# Substitutions in a helical minibinder against Nodulation protein W

The starting design was a 64-residue minibinder with two helices, and it had no reliably defined position on its target, Nodulation protein W from Methylococcales. All structures and binding outcomes described here came from computational prediction, not from measurement.

Target sequence: MYFYETLPMATLVMGRSDTLCDMSTQPCIFIVDDDSAVRDGLGLVIENAGLAYQAFESAEHFLHTYCPGNPSCLLLDLNMPGMSGLELQAELLRRNIQLSIIFITAAGDVTMKARALKAGAVDFLTKPVPSRLLIERIQAVLQQQALGHRQGDASSP

Starting binder sequence: QTLREDLADLIQFIQLAYEYFRDIFRELVKSGDPEEAEEFSRRFFRGLFRRAIRRLRRILRKHA

In silico complex, binder last:
């Protein structure tokens, strides 16, 4: 039974015996947004869906802390002080880090949407994001990663 | 950051949480399953209260 493939969400939290976030099979949702209310609001929605997450107030802090390896999804604000969301996306590409990115940003950034998607972002959503839509898109990303991992490992059972 | 600003951040978080609750609750009403709506509401408000109290404790420690 996989953490992100099984419901109900409450039992996912209770059923684990190992250390979270360090296991290669456990997904972790990353939030990068300079607005603390947005980080808490997104965290509440993600936690209620039974998913693990880590939140960061800046792109720089995320880059300093992030360790590749786990299935993951990055919820990324576009406009932040310092390094912007697009700059973070570019830096992850430069480092050859394959991280699925969903941008969550203020309305009116249509030109930036095309650039983000062309650069490989999975989705681009306008705040406030309907909670059902957000969770649906996160779970689709995680499910696709699980299928891709199994298909790439198709020589095994 | 001042006390007033910290309280404004708390209110903003509560407002965002309400918008998220409302979105999901509308969908659950459409489905017509009252047990699912009740369980979601209970879980959601438990998370909301826990986060709000944690923020309040930080505010009290900072400005006490």

Each design was made from, and compared with, the best one so far, called the reference. Substitutions always refer to the binder.

## D23E/R51I

D23E lengthened an acidic side chain on the first helix, and R51I replaced a positive charge on the second with a branched hydrocarbon. Neither original residue had dependable contacts. Predicted affinity fell. The binder's placement stayed uncertain, and the effects of the two substitutions could not be separated.

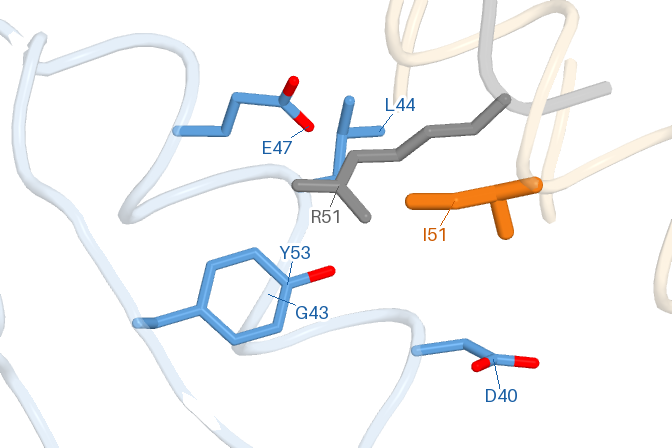
R51I near target D40, G43, L44, E47 and Y53, with the old side chain gray, the new one orange and target residues blue. In every panel, a dashed line is a polar contact in that particular model; a bond that most other predictions lack is treated as absent in the text.

## Y20T/D23L

On the first helix, an aromatic ring gave way to a small polar group and an acid to leucine, both at positions with no known partner. The pair was computed to be unfavorable. No credible binding mode emerged to explain why.

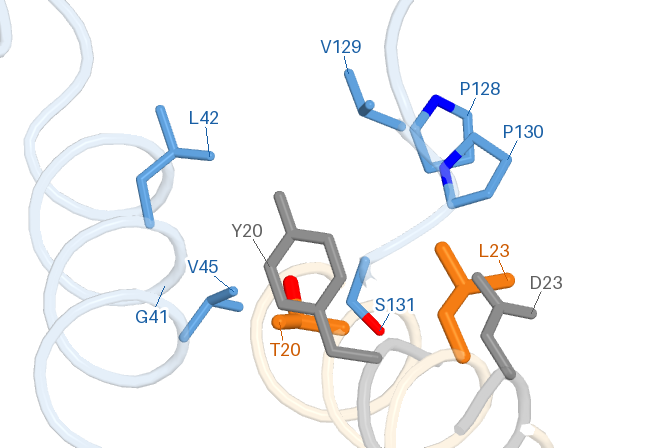
Y20T/D23L with target G41, L42, V45 and P128 to S131.

## R22E

This substitution reversed a charge on the first helix, where R22 had no established contacts. The design underperformed in silico. Its position on the target was still unresolved, so the loss could not be traced to any particular repulsion.

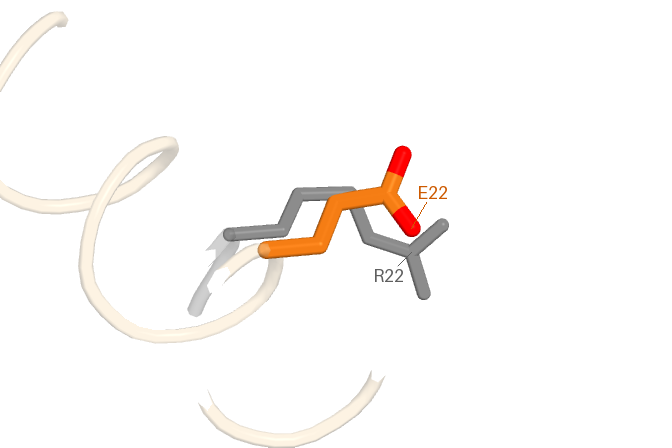
R22E, with no target residue close enough to be drawn.

## A17F/E27F

Two phenylalanines entered the first helix, replacing an alanine and a glutamate whose contacts were undefined. The predicted effect was negative. The added aromatic surface did not settle the binder on a site.

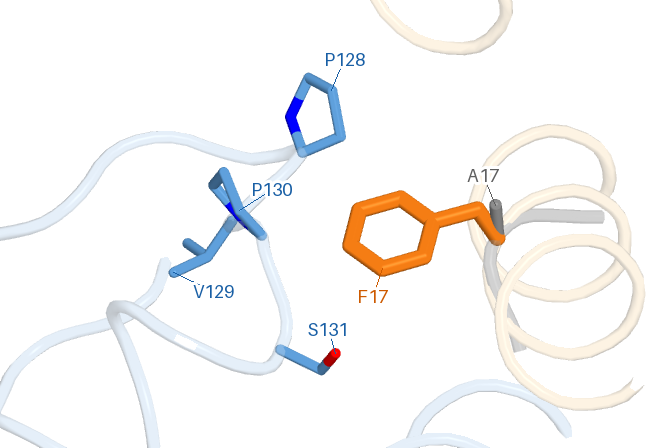
A17F near target P128, V129, P130 and S131, with the old binder laid onto the new pose.

## D23E

Here D23, with no assigned partner, was lengthened by one methylene on its own. The design was expected to be a weaker binder, and its docking remained ambiguous. This substitution might therefore have accounted for part of the loss with D23E/R51I.

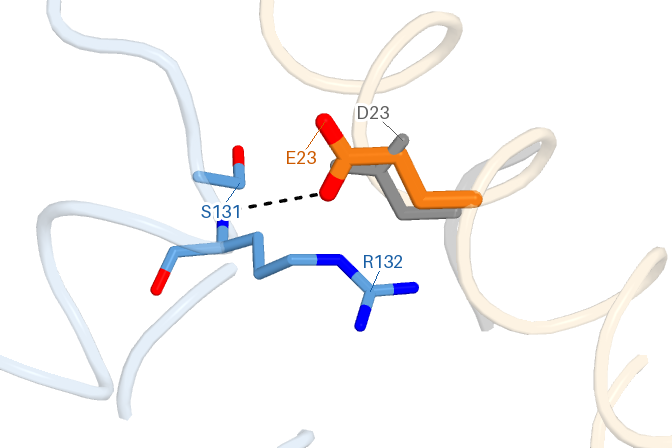
D23E near target S131 and R132, with the old binder superposed on the new pose.

## F13W

F13, on the first helix and without trustworthy contacts in the reference, became the larger tryptophan. Predicted affinity dropped. The model again failed to place the binder with confidence, leaving the cause open.

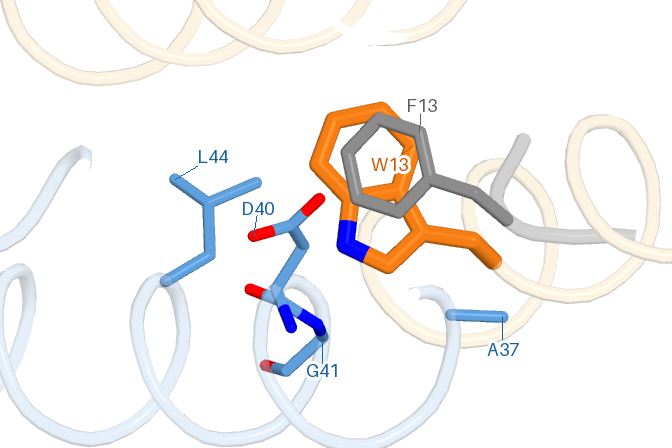
F13W beside target A37, D40, G41 and L44.

## E27K/R51K

E27K reversed a charge on the first helix, while R51K kept one on the second but gave up the guanidinium group. Neither old residue had an identifiable partner. The combination underperformed in silico, and no dependable interface was available to interpret.

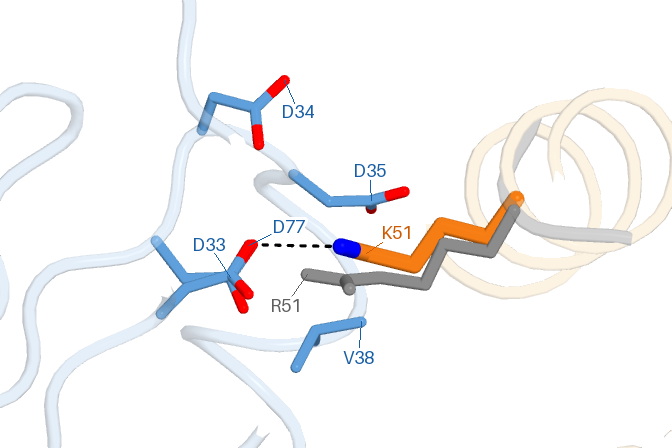
R51K near target D33, D34, D35, V38 and D77, with the old binder laid onto the new pose.

## E27I

The same first-helix glutamate, still without defined contacts, was changed to hydrophobic isoleucine. This was computed to be unfavorable, and the pose stayed uncertain. Every design that had removed this acid had lost ground, although only this one tested the position alone.

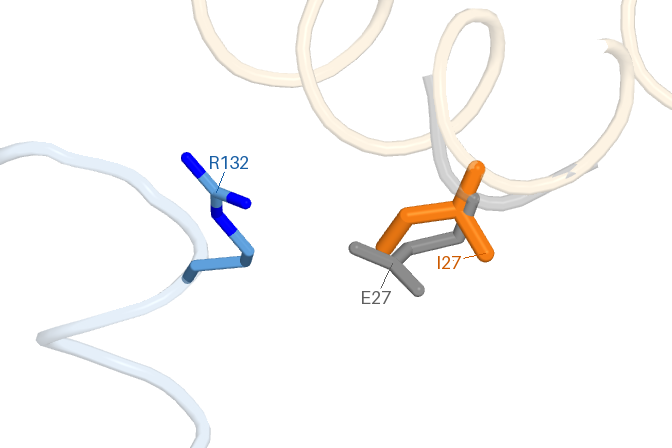
E27I near target R132, with the old binder superposed on the new pose.

## L16F/L48F

One leucine on each helix became phenylalanine, and neither had reliable contacts beforehand. Predicted affinity rose sharply, and this design became the reference.

The binder now had a well-defined position against a target helix. F16 lay on target G41, L42 and V45, while F48 only grazed target L44. A glycine leaves an open patch on a helix surface, and a flat ring could plausibly cover it while reaching the hydrophobic side chains nearby. F16 had the more direct role, but F48 might have helped by bracing the binder's helices, and neither was tested alone.

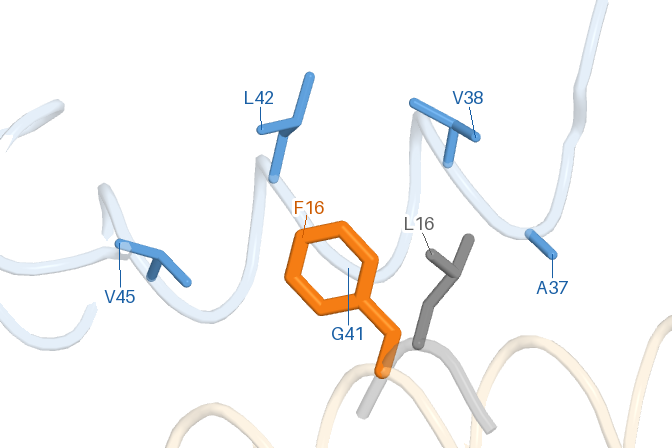
L16F with target A37, V38, G41, L42 and V45.

## D9Y

D9, early in the first helix, made only light contact with target S36 and A37. With tyrosine there, the design was expected to be a much weaker binder.

Y9 rested against both residues and hydrogen-bonded to target D40, but farther along the helix binder Y20 lost its packing against target L44. The bulky ring may have levered the helix out of position, gaining local contacts at the expense of the overall fit.

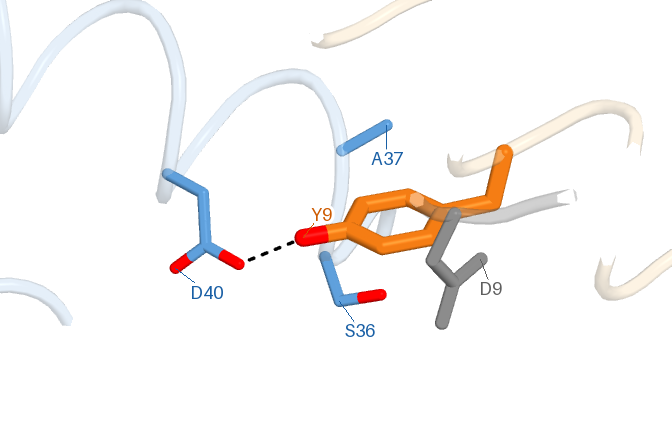
D9Y beside target S36, A37 and D40.

## R51H/R54Y

Two second-helix arginines were replaced with ring-bearing residues. R51 had lain against target D40 and L44, formed a salt bridge with E47, and hydrogen-bonded to Y53 and the backbone of G43. R54 had no consistent partner.

The predicted effect was strongly negative, and the binder no longer held a defined position. Losing two positive charges near an acidic surface could have contributed, as could a poor fit of either ring.

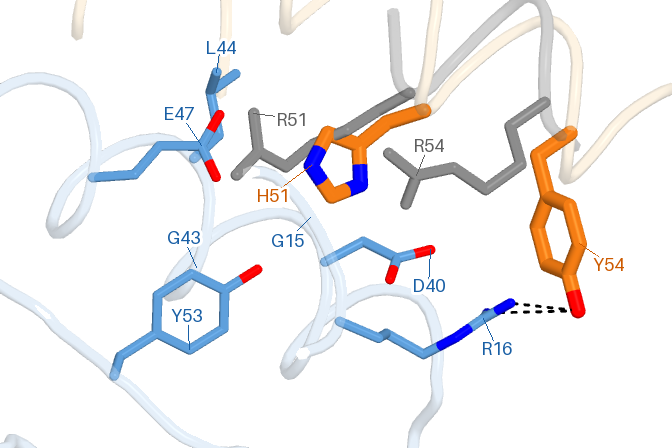
R51H/R54Y with target G15, R16, D40, G43, L44, E47 and Y53.

## R54W

R54, which made no persistent contact with the target, was changed alone to tryptophan. Predicted affinity fell steeply.

W54 found no steady partner either, so direct contacts did not explain the result. Arginine may have supplied longer-range attraction to the target's acids or helped stabilize its own helix. The result also raised the possibility that R54Y had contributed to the preceding loss.

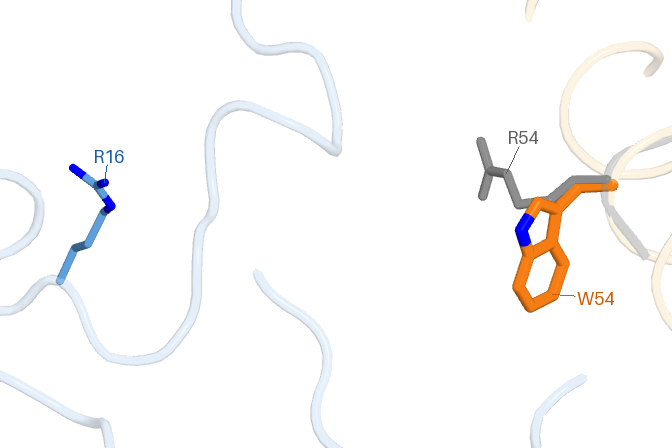
R54W near target R16.

## D9S

The aspartate that brushed target S36 and A37 was replaced with small, neutral serine. The design outperformed the reference in silico and took its place.

S9 touched the same two residues just as lightly, but binder R54 gained a salt bridge with target D40. Removing a negative charge near D40 may have eased repulsion and freed the arginine to pair with it. Tyrosine had also removed that charge, so small size seemed to matter as well.

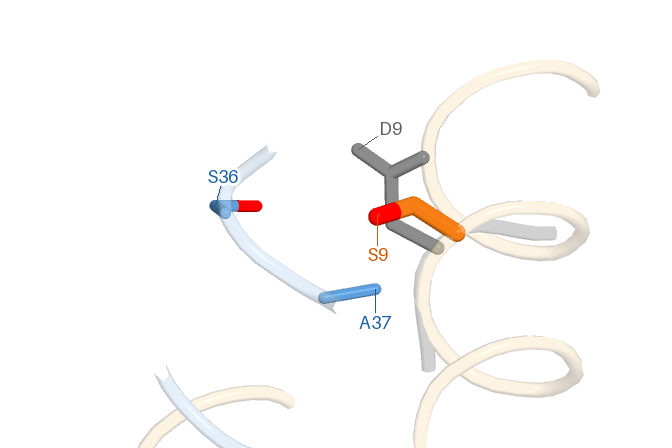
D9S beside target S36 and A37.

## R55T

R55, on the second helix, sat against target S36 and A37, hydrogen-bonded to both the side chain and backbone of S36, and formed a salt bridge with D40. Shortening it to threonine was computed to be highly unfavorable.

T55 kept only a hydrogen bond to D40. Binder F48 settled more closely on target L44 while binder Y20 lost its packing there, suggesting a shifted interface. Threonine probably lacked the reach and charge to secure this end of the target helix.

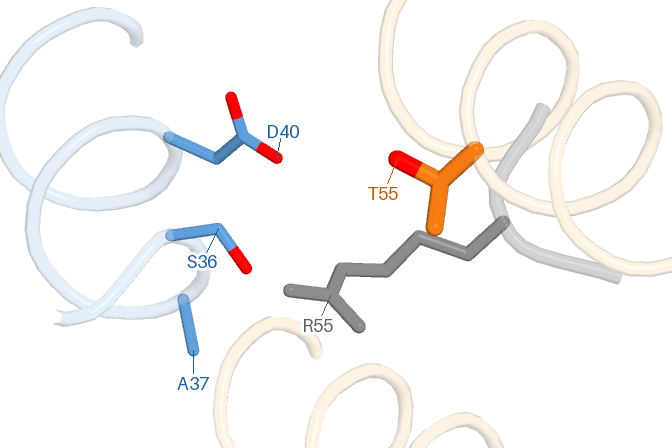
R55T with target S36, A37 and D40.

## Y20F/R51I

Binder Y20 had lain across target L44, V45, N48 and S131, with a hydrogen bond to N48. R51 had rested on target D40 and L44, with a salt bridge to E47 and a hydrogen bond to Y53. Both were made nonpolar. Predicted affinity rose, and the pair was carried forward into a new reference.

F20 and I51 kept the packing partners of their predecessors and gave up the polar bonds. Isoleucine may have offered target L44 a better hydrophobic neighbor, with less flexibility to lose on binding. R51I had earlier been part of an unfavorable design, but alongside D23E and in a binder with no settled pose.

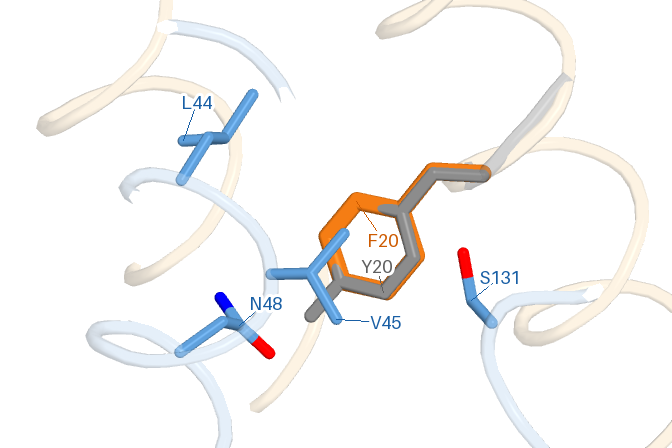
Y20F near target L44, V45, N48 and S131, with the old binder laid onto the new pose.

## F44L/F48I

Two second-helix phenylalanines became smaller aliphatic residues. Binder F44 had leaned on target L44, which binder F48 touched only marginally. The design underperformed in silico by a wide margin.

Both new side chains packed against target L44, yet binder E27 lost its packing with target R132. The rings may have filled space between the binder's helices and held the wider binding face in shape. Which substitution cost more remained unknown.

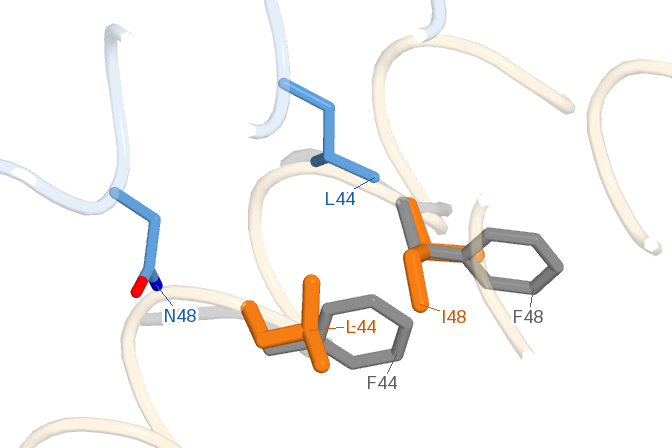
F44L/F48I with target L44 and N48.

## F20Y

This substitution restored the hydroxyl to the ring covering target L44, V45, N48 and S131. Predicted affinity was essentially unchanged, and the reference kept F20.

Y20 lay on L44, V45 and S131 and regained the hydrogen bond to N48, whose benefit may have been offset by the cost of stripping water from the polar groups. Since either ring served about equally, R51I was the likely source of the gain from Y20F/R51I.

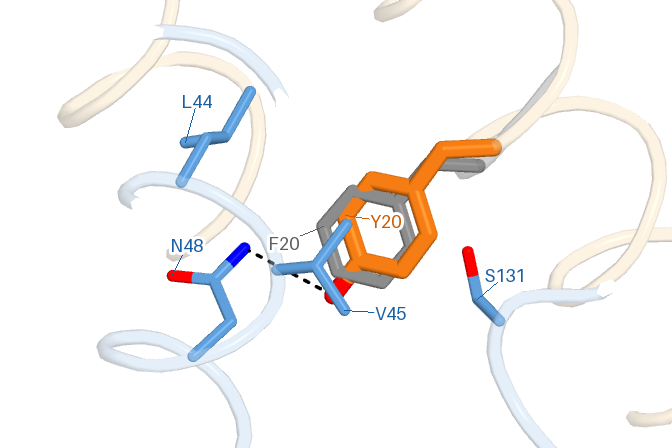
F20Y beside target L44, V45, N48 and S131.

## E36L

E36, near the start of the second helix, had no lasting contact with the target and was changed to leucine. The predicted effect was neutral, and the substitution was not kept. Leucine also made no steady contact, consistent with a position outside the interface.

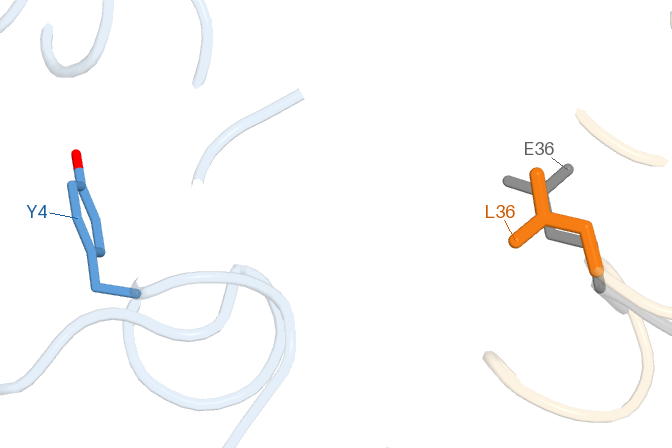
E36L near target Y4.

## The final design and the target's preferences

The best design overall came from the Y20F/R51I step and carried D9S/L16F/Y20F/L48F/R51I. It had a confidently modelled interface and was expected to be a far stronger binder than the start.

Final binder sequence: QTLREDLASLIQFIQFAYEFFRDIFRELVKSGDPEEAEEFSRRFFRGFFRIAIRRLRRILRKHA

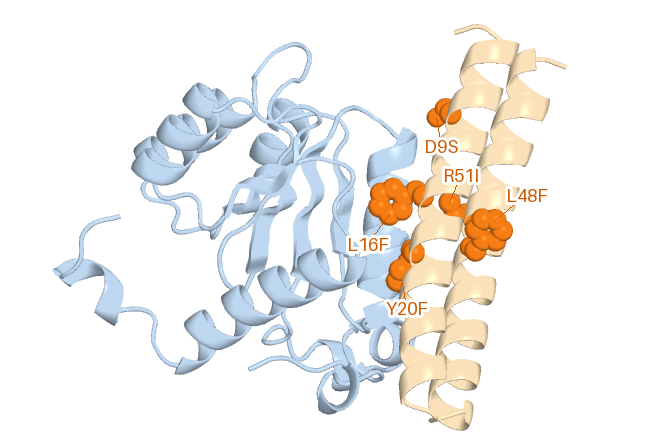
The final complex, with the target pale blue, the binder pale orange and side chains that differ from the start shown as orange spheres.

The predictions favored a largely aromatic face laid along the target helix from S36 to N48. Binder F13 covered target A37, D40, G41 and L44, F16 covered G41 and L42, and F20 spanned L44, V45, N48 and S131, with tyrosine an equal alternative there. From the second helix, binder F44 and I51 closed around target L44, and F40 met target N48. Phenylalanine at binder position 48 belonged to the favored set despite little direct contact.

Charged side chains bordered this face. Binder R54 and R55 paired with target D40, and R55 also held S36. Binder R50 paired with target E47, R43 hydrogen-bonded to the backbone of target N48, and E27 paired with target R132. Some of these residues, including F40, R43 and R50, were never varied, so their importance rested on the modelled structure alone.

The predictions also favored a small, neutral residue at binder position 9 and a compact hydrophobic one at 51. They argued against a bulky ring at 9 or 54, shortening R55, and shrinking F44 and F48 together. Extra local contacts were a poor guide when they came with a loss of packing elsewhere along the interface.